# Designing a nanobody against a DksA C4-type domain-containing protein

Target, a DksA C4-type domain-containing protein from a Patescibacteria bacterium: MPEIIVDLPPSFKAPEVDAVLDKIFGRSRTKSIKDATCIKCEDTDLSFKDELSVIEYSISGLCQTCQDDLFGDE

Starting nanobody, numbered sequentially along its chain: QVQLVESGGGLVQAGGSLRLSCTASGRTSYINIMAWFRQAPGKEREFLATVLAKGGTTYYMDSVKGRFTISRDKGKNTVYLQMDSLKPEDTAVYYCTAFQLRPLGGLYWGQGTQVTVSS

Here is the predicted structure of the unmutated complex.
């Protein structure tokens, strides 16, 4: 079931966020988002469960699964 | 919403050590990443090291790898930076940051703590 089509540019433009996330994942946050890929797992088939998860992708570059794995509640 | 307070800065001789602390308060349950930056006079702010809230994994920039150690006490929302083998070029204001990667979160900064390394 398609959730939400990703078509957002990279949001949140503090270079410090880019520096940290690029180091953690070894990839450019902004390029991953522009290419519609996951910064962590490089998945290109991005589906999101809600609008908040789409907006979070525009911030972190993480697909739904990686958002849940890395930043979800325990 | 999130307040960060650094401590532990001071004057130290080259080759010495300092341990910086940063404690987060407020709406801390959404903090995903904590990190240390520094800014020397006339220079741009420099990223140093980071720790993930979940799992506690750490990452270091090459400029400090092997000399600095970031760690976290997740029970107290406190992150530390152990700085060993200090050099005069490490002289800077050191800043703690916290990242809430949710849409209404943000990037939060402490007030900074001065570290001065004398020769």

All structures and binding changes here are computed predictions, not measurements.

## Step 1: L52I and R102M

The binder's Leu52 (CDR2) touches target Ile24, and its Arg102 (CDR3) forms a salt bridge with target Glu56. Is the L52I/R102M variant a weaker or stronger partner?

Result: Apparently neither, by prediction, so the starting design remains the incumbent. Ile52 keeps the Ile24 contact, while Met102 makes a backbone hydrogen bond with Glu56, which may offset the lost salt bridge.

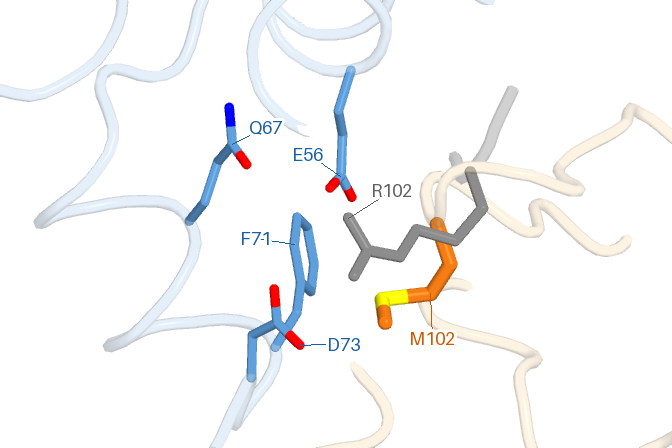
R102M near target Glu56 and Phe71, with the old side chain gray, the new one orange and target residues blue. Here and below, any dashes link polar atoms that lie close in one sampled model; the discussion ignores those that don't recur across predictions.

## Step 2: P103V and L107D

In CDR3, Pro103 rests against target Leu52 and Ile55, and Leu107 grazes target Ala14 and Val17. Would P103V with L107D be a step backward?

Result: No, a predicted step forward, and both are kept. Val103 only brushes the target, but Asp107 forms a salt bridge with target Lys13, and binder Leu104 reaches target Ile59. The charge pair plausibly helps, though neither replacement is tested alone.

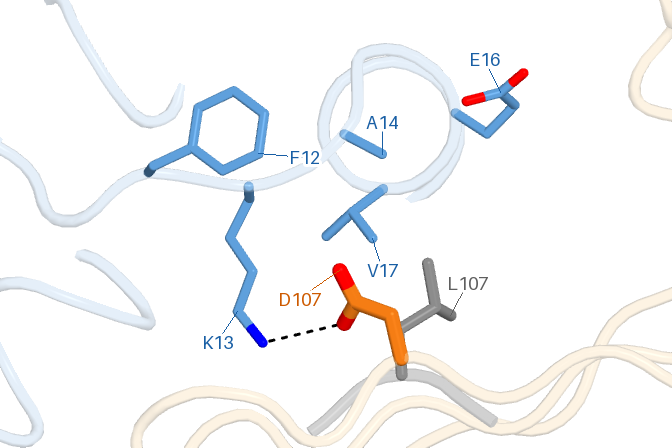
L107D near target Lys13, Ala14 and Val17.

## Step 3: L101M

Leu101 in CDR3 lies against target Phe71. How does L101M alter the interaction?

Result: The modelled interaction is diminished, and leucine stays. Met101 touches target Leu21, Ile59 and Ser60 as well as Phe71, so the contacts do not explain the decline.

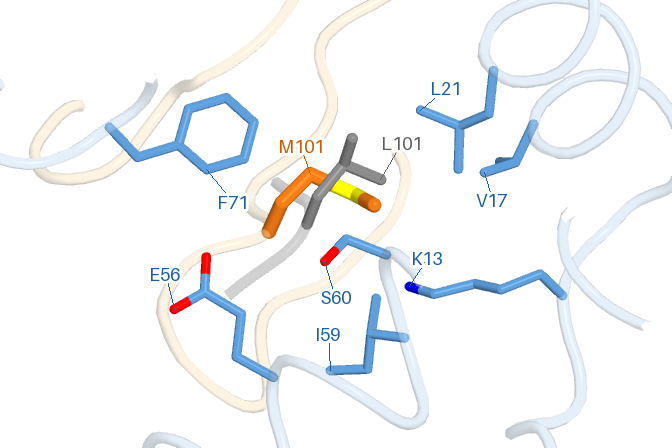
L101M among target Leu21, Ile59, Ser60 and Phe71.

## Step 4: N32Q and V103I

Asn32 in CDR1 contacts target Phe71, while Val103 skims target Lys13 and Ile59. Do N32Q and V103I make a weaker or stronger partner?

Result: Neither, the prediction suggests, and the incumbent stands. Gln32 still meets Phe71. Ile103 gains target Ile55 as binder Leu104 loses Ile59, perhaps an even trade.

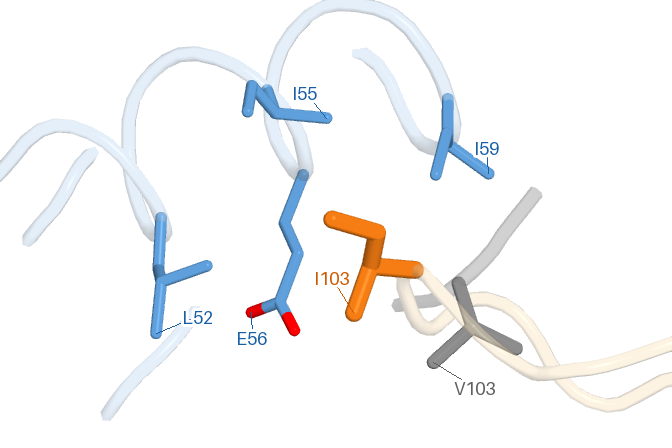
V103I near target Ile55 and Ile59.

## Step 5: K54R and V103I

Lys54 in CDR2 hydrogen-bonds to the backbone of target Asp68 and Asp69 and touches Leu70 and Phe71. Val103 has only glancing contacts. Would K54R with V103I set the binder back?

Result: Yes, predicted binding worsens sharply, and both are dropped. The variant cannot be placed reliably on the target, so no contacts are available to explain why.

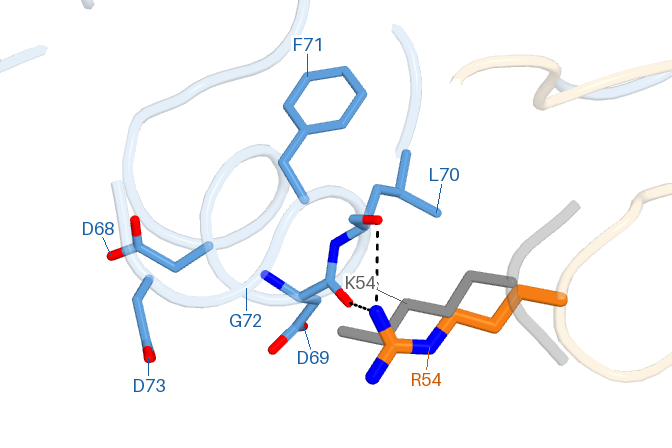
K54R near target Asp68, Asp69, Leu70 and Phe71.

## Step 6: F99I and L104Y

In CDR3, Phe99 covers target Val17 and Val20, and Leu104 touches target Ile59. What do F99I and L104Y do to the interaction?

Result: The computed interaction is enhanced, and both join the incumbent. Ile99 keeps both valines, while Tyr104 has no lasting contact. Binder Ala35, Leu52 and Leu101 gain target Val20, Ile24 and Ser60, respectively. A smaller residue at 99 may let the surfaces settle closer, but its effect is not isolated.

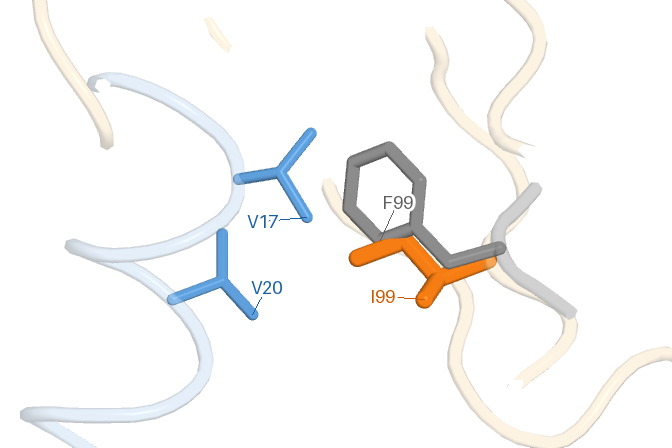
F99I beside target Val17 and Val20.

## Step 7: Y59L and D107I

Tyr59 in CDR2 lies on target Lys23 and Ile24, while Asp107 pairs with Lys13 and touches Val17. Is the Y59L/D107I variant a weaker or stronger partner?

Result: Much weaker, it appears from the model, and it is discarded. The binder shifts, with Leu59 just grazing Ile24 and Ile107 meeting target Glu16, Val17 and Val20. Losing the salt bridge may remove an anchor, though either replacement could contribute.

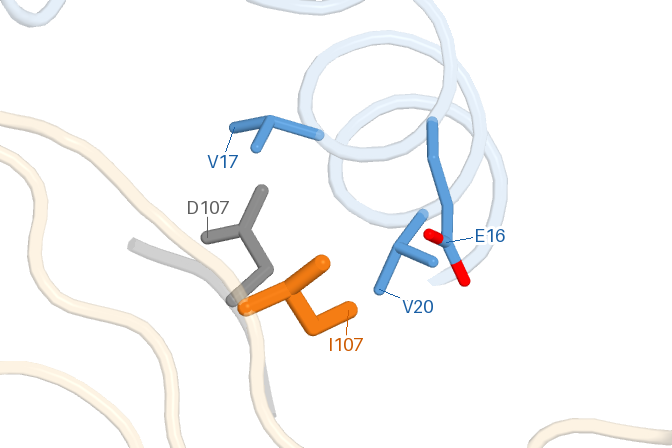
D107I near target Glu16, Val17 and Val20, with the old binder laid onto the new pose.

## Step 8: L101D

Leu101 now sits against target Leu21, Ser60 and Phe71. Would L101D be a step backward?

Result: Yes, a large one in predicted binding, so leucine stays. No trustworthy pose emerges. Burying a negative charge against this mostly nonpolar patch is probably costly.

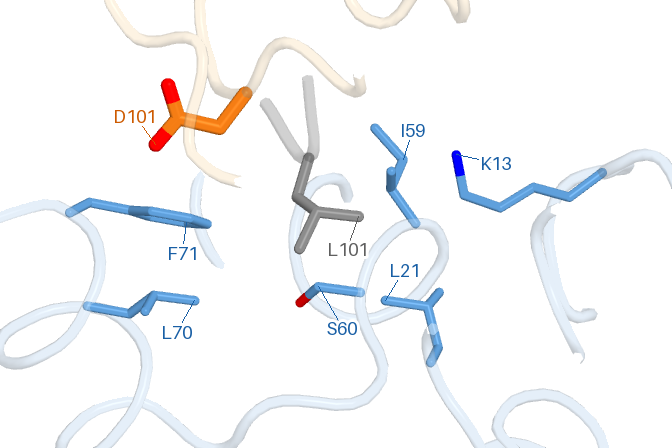
L101D near target Leu21, Ser60 and Phe71, with the variant laid onto the earlier design's pose.

## Step 9: T50V and Y59L

In CDR2, Thr50 contacts target Val20 and Ile24, and Tyr59 contacts Lys23 and Ile24. How do T50V and Y59L change the interaction?

Result: It is predicted to weaken, and neither is kept. Both new residues retain those partners, but binder Ala35 loses Val20, Phe47 loses Ala19, and Lys54 loses a hydrogen bond to the Gly72 backbone. The wider fit seems to loosen.

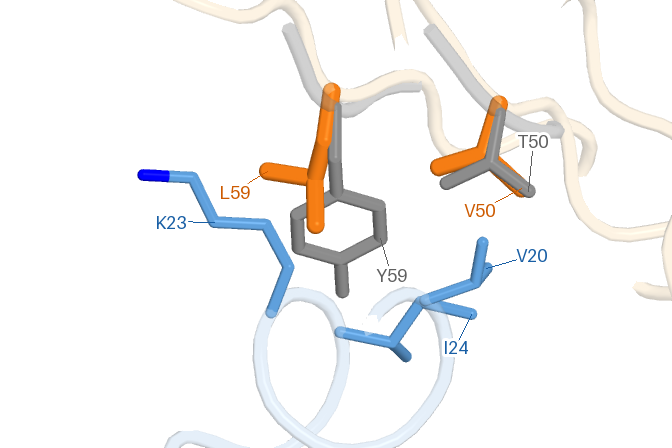
T50V and Y59L against target Val20, Lys23 and Ile24.

## Step 10: N32Q

The binder's Asn32 still touches target Phe71. Does N32Q alone make a weaker or stronger partner?

Result: Stronger, according to the prediction, and it is carried forward. Gln32 touches Leu70 as well as Phe71, although Lys54 loses its bond to Gly72. Glutamine's extra reach likely helps. In step 4, paired with V103I on an earlier incumbent, it did not reach Leu70.

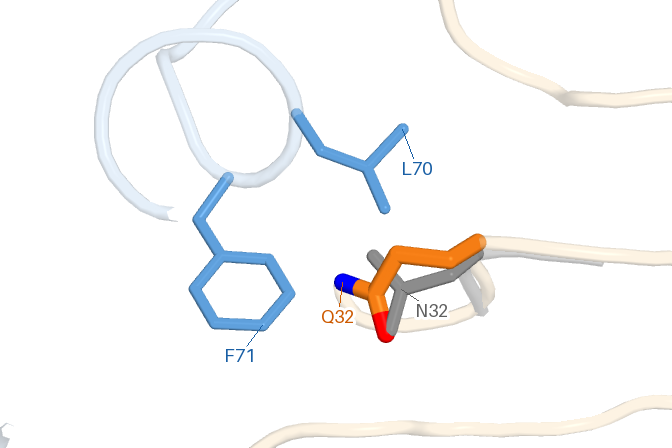
N32Q beside target Leu70 and Phe71.

## Step 11: A53P

Ala53 in CDR2 makes no consistent contact with the target. Would A53P cost the binder ground?

Result: Yes, expected binding worsens greatly, and alanine stays. Pro53 makes no steady contact either, yet binder Gln32, Ala35 and Phe47 lose target Leu70, Val20 and Ala19. Proline's constrained backbone may distort the loop and unsettle the fit.

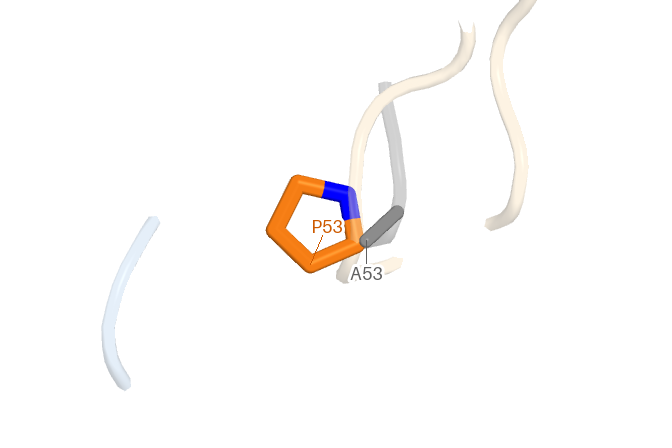
A53P, with no target residue close enough to be drawn.

## Step 12: R102I

Arg102 forms its salt bridge with target Glu56 and also leans on Phe71. How does R102I alter the interaction?

Result: The predicted interaction is diminished, so arginine remains. Ile102 touches Glu56 without pairing charges or reaching Phe71, and binder Val103 loses a backbone hydrogen bond with Glu56. Since methionine was tolerated alongside L52I, a long, flexible side chain may matter as much as charge.

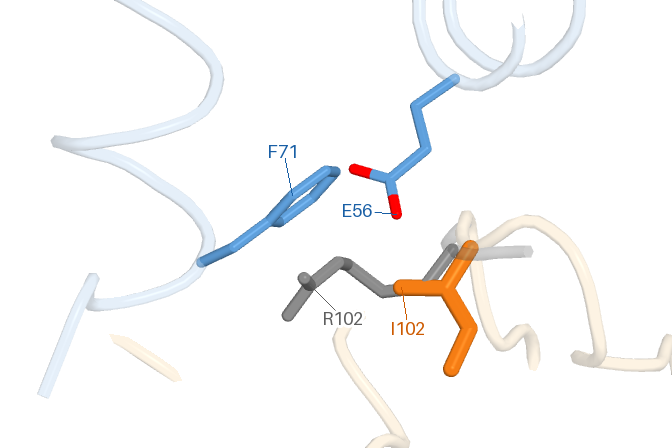
R102I near target Glu56 and Phe71.

## Step 13: I33V and K54R

Ile33 in CDR1 touches target Ile24, while Lys54 bonds to the Asp69 backbone and touches Leu70. Is the I33V/K54R variant a weaker or stronger partner?

Result: Apparently neither, as modelled, and the incumbent holds. The new residues preserve these contacts, and gains and losses elsewhere seem to cancel. Arginine can evidently fit at 54, so step 5 cannot simply be blamed on it.

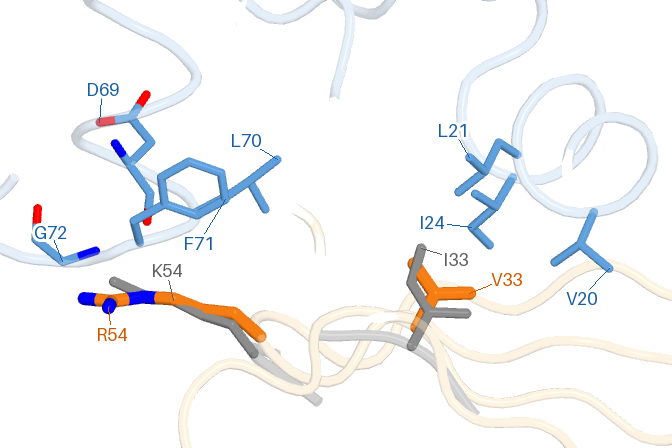
K54R and I33V near target Ile24, Asp69 and Leu70.

## Step 14: L52I and T57S

In CDR2, Leu52 contacts target Ile24, and Thr57 has no regular partner. Would L52I with T57S be a step backward?

Result: No, the prediction is more like standing still, and neither is adopted. Ile52 keeps Ile24 and Ser57 stays uninvolved, as suits such conservative replacements.

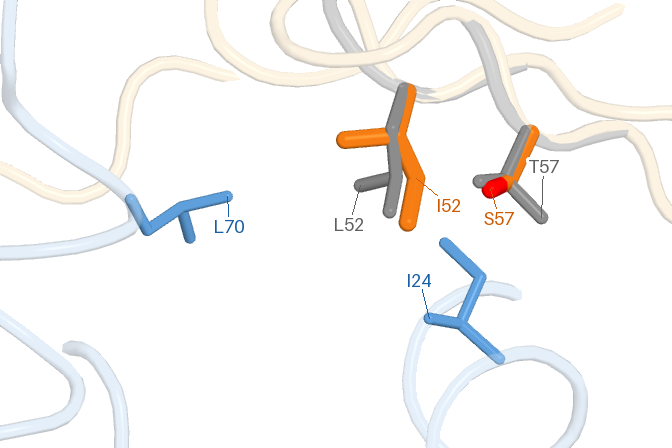
L52I and T57S, with target Ile24 and Leu70.

## Step 15: L52I

The binder's Leu52 again starts against target Ile24. What does L52I do by itself?

Result: It leaves the computed interaction essentially unaltered, and leucine is retained. The Ile24 contact persists, though binder Val103 loses target Ile55. Either isomer seems to supply enough nonpolar surface.

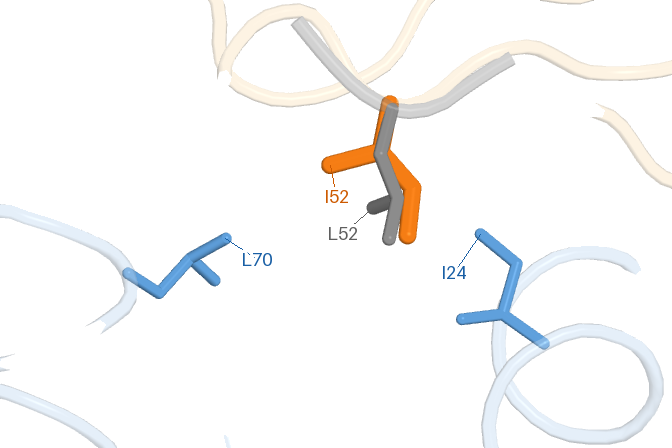
L52I near target Ile24 and Leu70.

## Step 16: L101H and R102H

Leu101 contacts target Leu21, Ser60 and Phe71, and Arg102 engages Glu56 and Phe71. Do L101H and R102H make a weaker or stronger partner?

Result: Far weaker, by prediction, and both are rejected. The model finds no dependable pose. Histidine's polar, usually uncharged ring probably substitutes poorly for both leucine's packing and arginine's reach, though the effects cannot be separated.

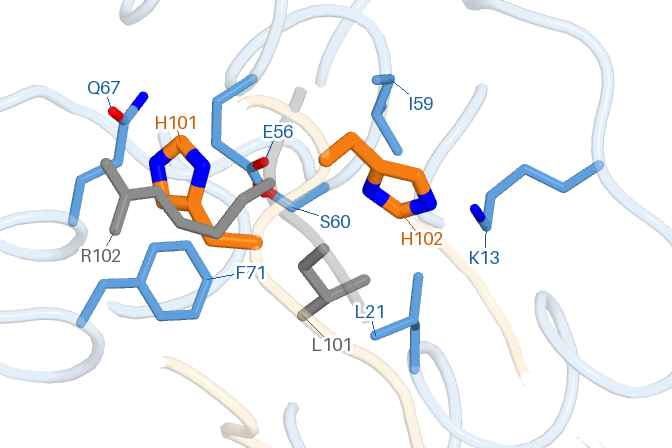
L101H and R102H near target Leu21, Glu56, Ser60 and Phe71.

## Step 17: V103I and D107E

Val103 now touches target Leu52, Ile55 and Glu56, making a backbone hydrogen bond with the last. Asp107 pairs with Lys13 and touches Val17. Would V103I with D107E be a setback?

Result: Yes, modelled binding falls steeply, and the incumbent stays. Ile103 keeps only Ile55, and Glu107 keeps Val17 but loses the salt bridge despite its charge. The slightly larger side chains may upset CDR3's placement.

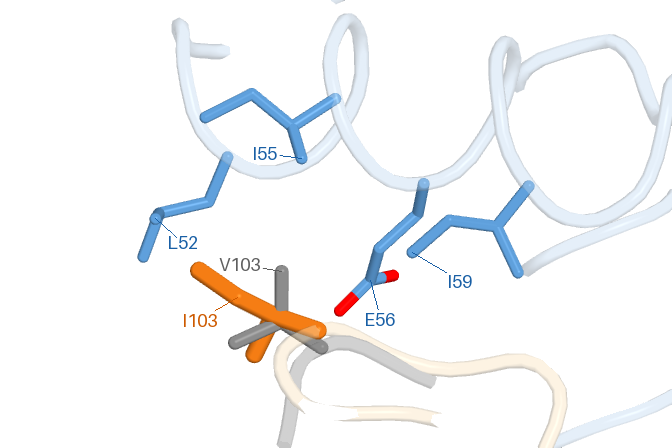
V103I near target Leu52, Ile55 and Glu56.

## Step 18: G55P and Y59E

In CDR2, Gly55 has no stable target contact, while Tyr59 lies on target Lys23 and Ile24. How do G55P and Y59E affect the interaction?

Result: It is predicted to stay about the same, so neither is kept. Pro55 remains uninvolved, and Glu59 retains both partners. Glutamate may suit the nearby lysine's charge, although no salt bridge appears.

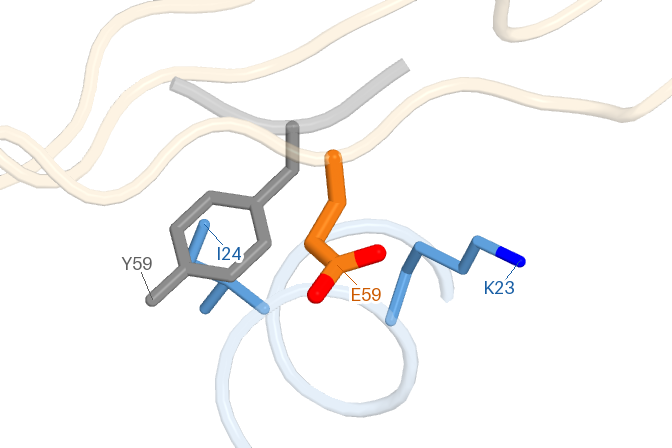
Y59E beside target Lys23 and Ile24.

## What does this target want?

The best design comes from step 10 and carries N32Q, F99I, P103V, L104Y and L107D. It is predicted to bind far better than the starting nanobody, with a confidently modelled interface.

Final design: QVQLVESGGGLVQAGGSLRLSCTASGRTSYIQIMAWFRQAPGKEREFLATVLAKGGTTYYMDSVKGRFTISRDKGKNTVYLQMDSLKPEDTAVYYCTAIQLRVYGGDYWGQGTQVTVSS

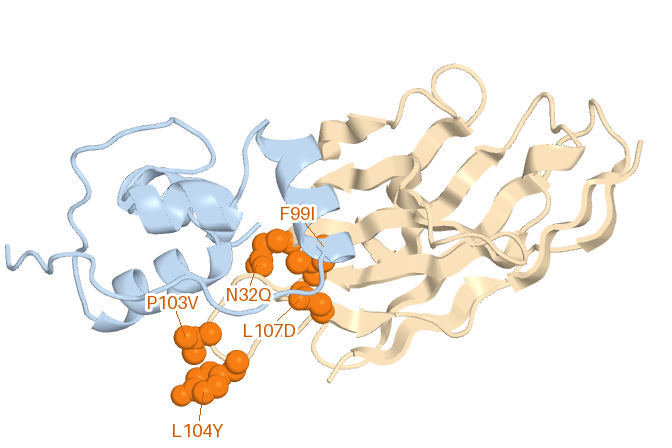
The final complex, with the target pale blue, the binder pale orange and side chains that differ from the start as orange spheres.

The predictions favor largely nonpolar cover for the target helix bearing Val17, Val20 and Ile24. Binder Ile33, Ala35, Thr50, Leu52 and Ile99 supply it, flanked by Tyr59 and the framework aromatics Phe37, Phe47 and Trp109. Target Phe71 is best met by leucine at binder position 101 and glutamine at 32, which also reaches Leu70. A compact valine at 103 fits against target Leu52 and Ile55.

Around this core, the favored design pairs binder Asp107 with target Lys13, Arg102 with Glu56 and Lys74 with Glu74, while Lys54 hydrogen-bonds to the target's Asp69 backbone.

Position 52 accepts leucine or isoleucine. The predictions argue against aspartate or methionine at 101, isoleucine at 102 and proline at 53. They also disfavor the tested pairs that remove Asp107, put leucine at 59 or put histidine at 101 and 102, although no single replacement in those pairs can be blamed.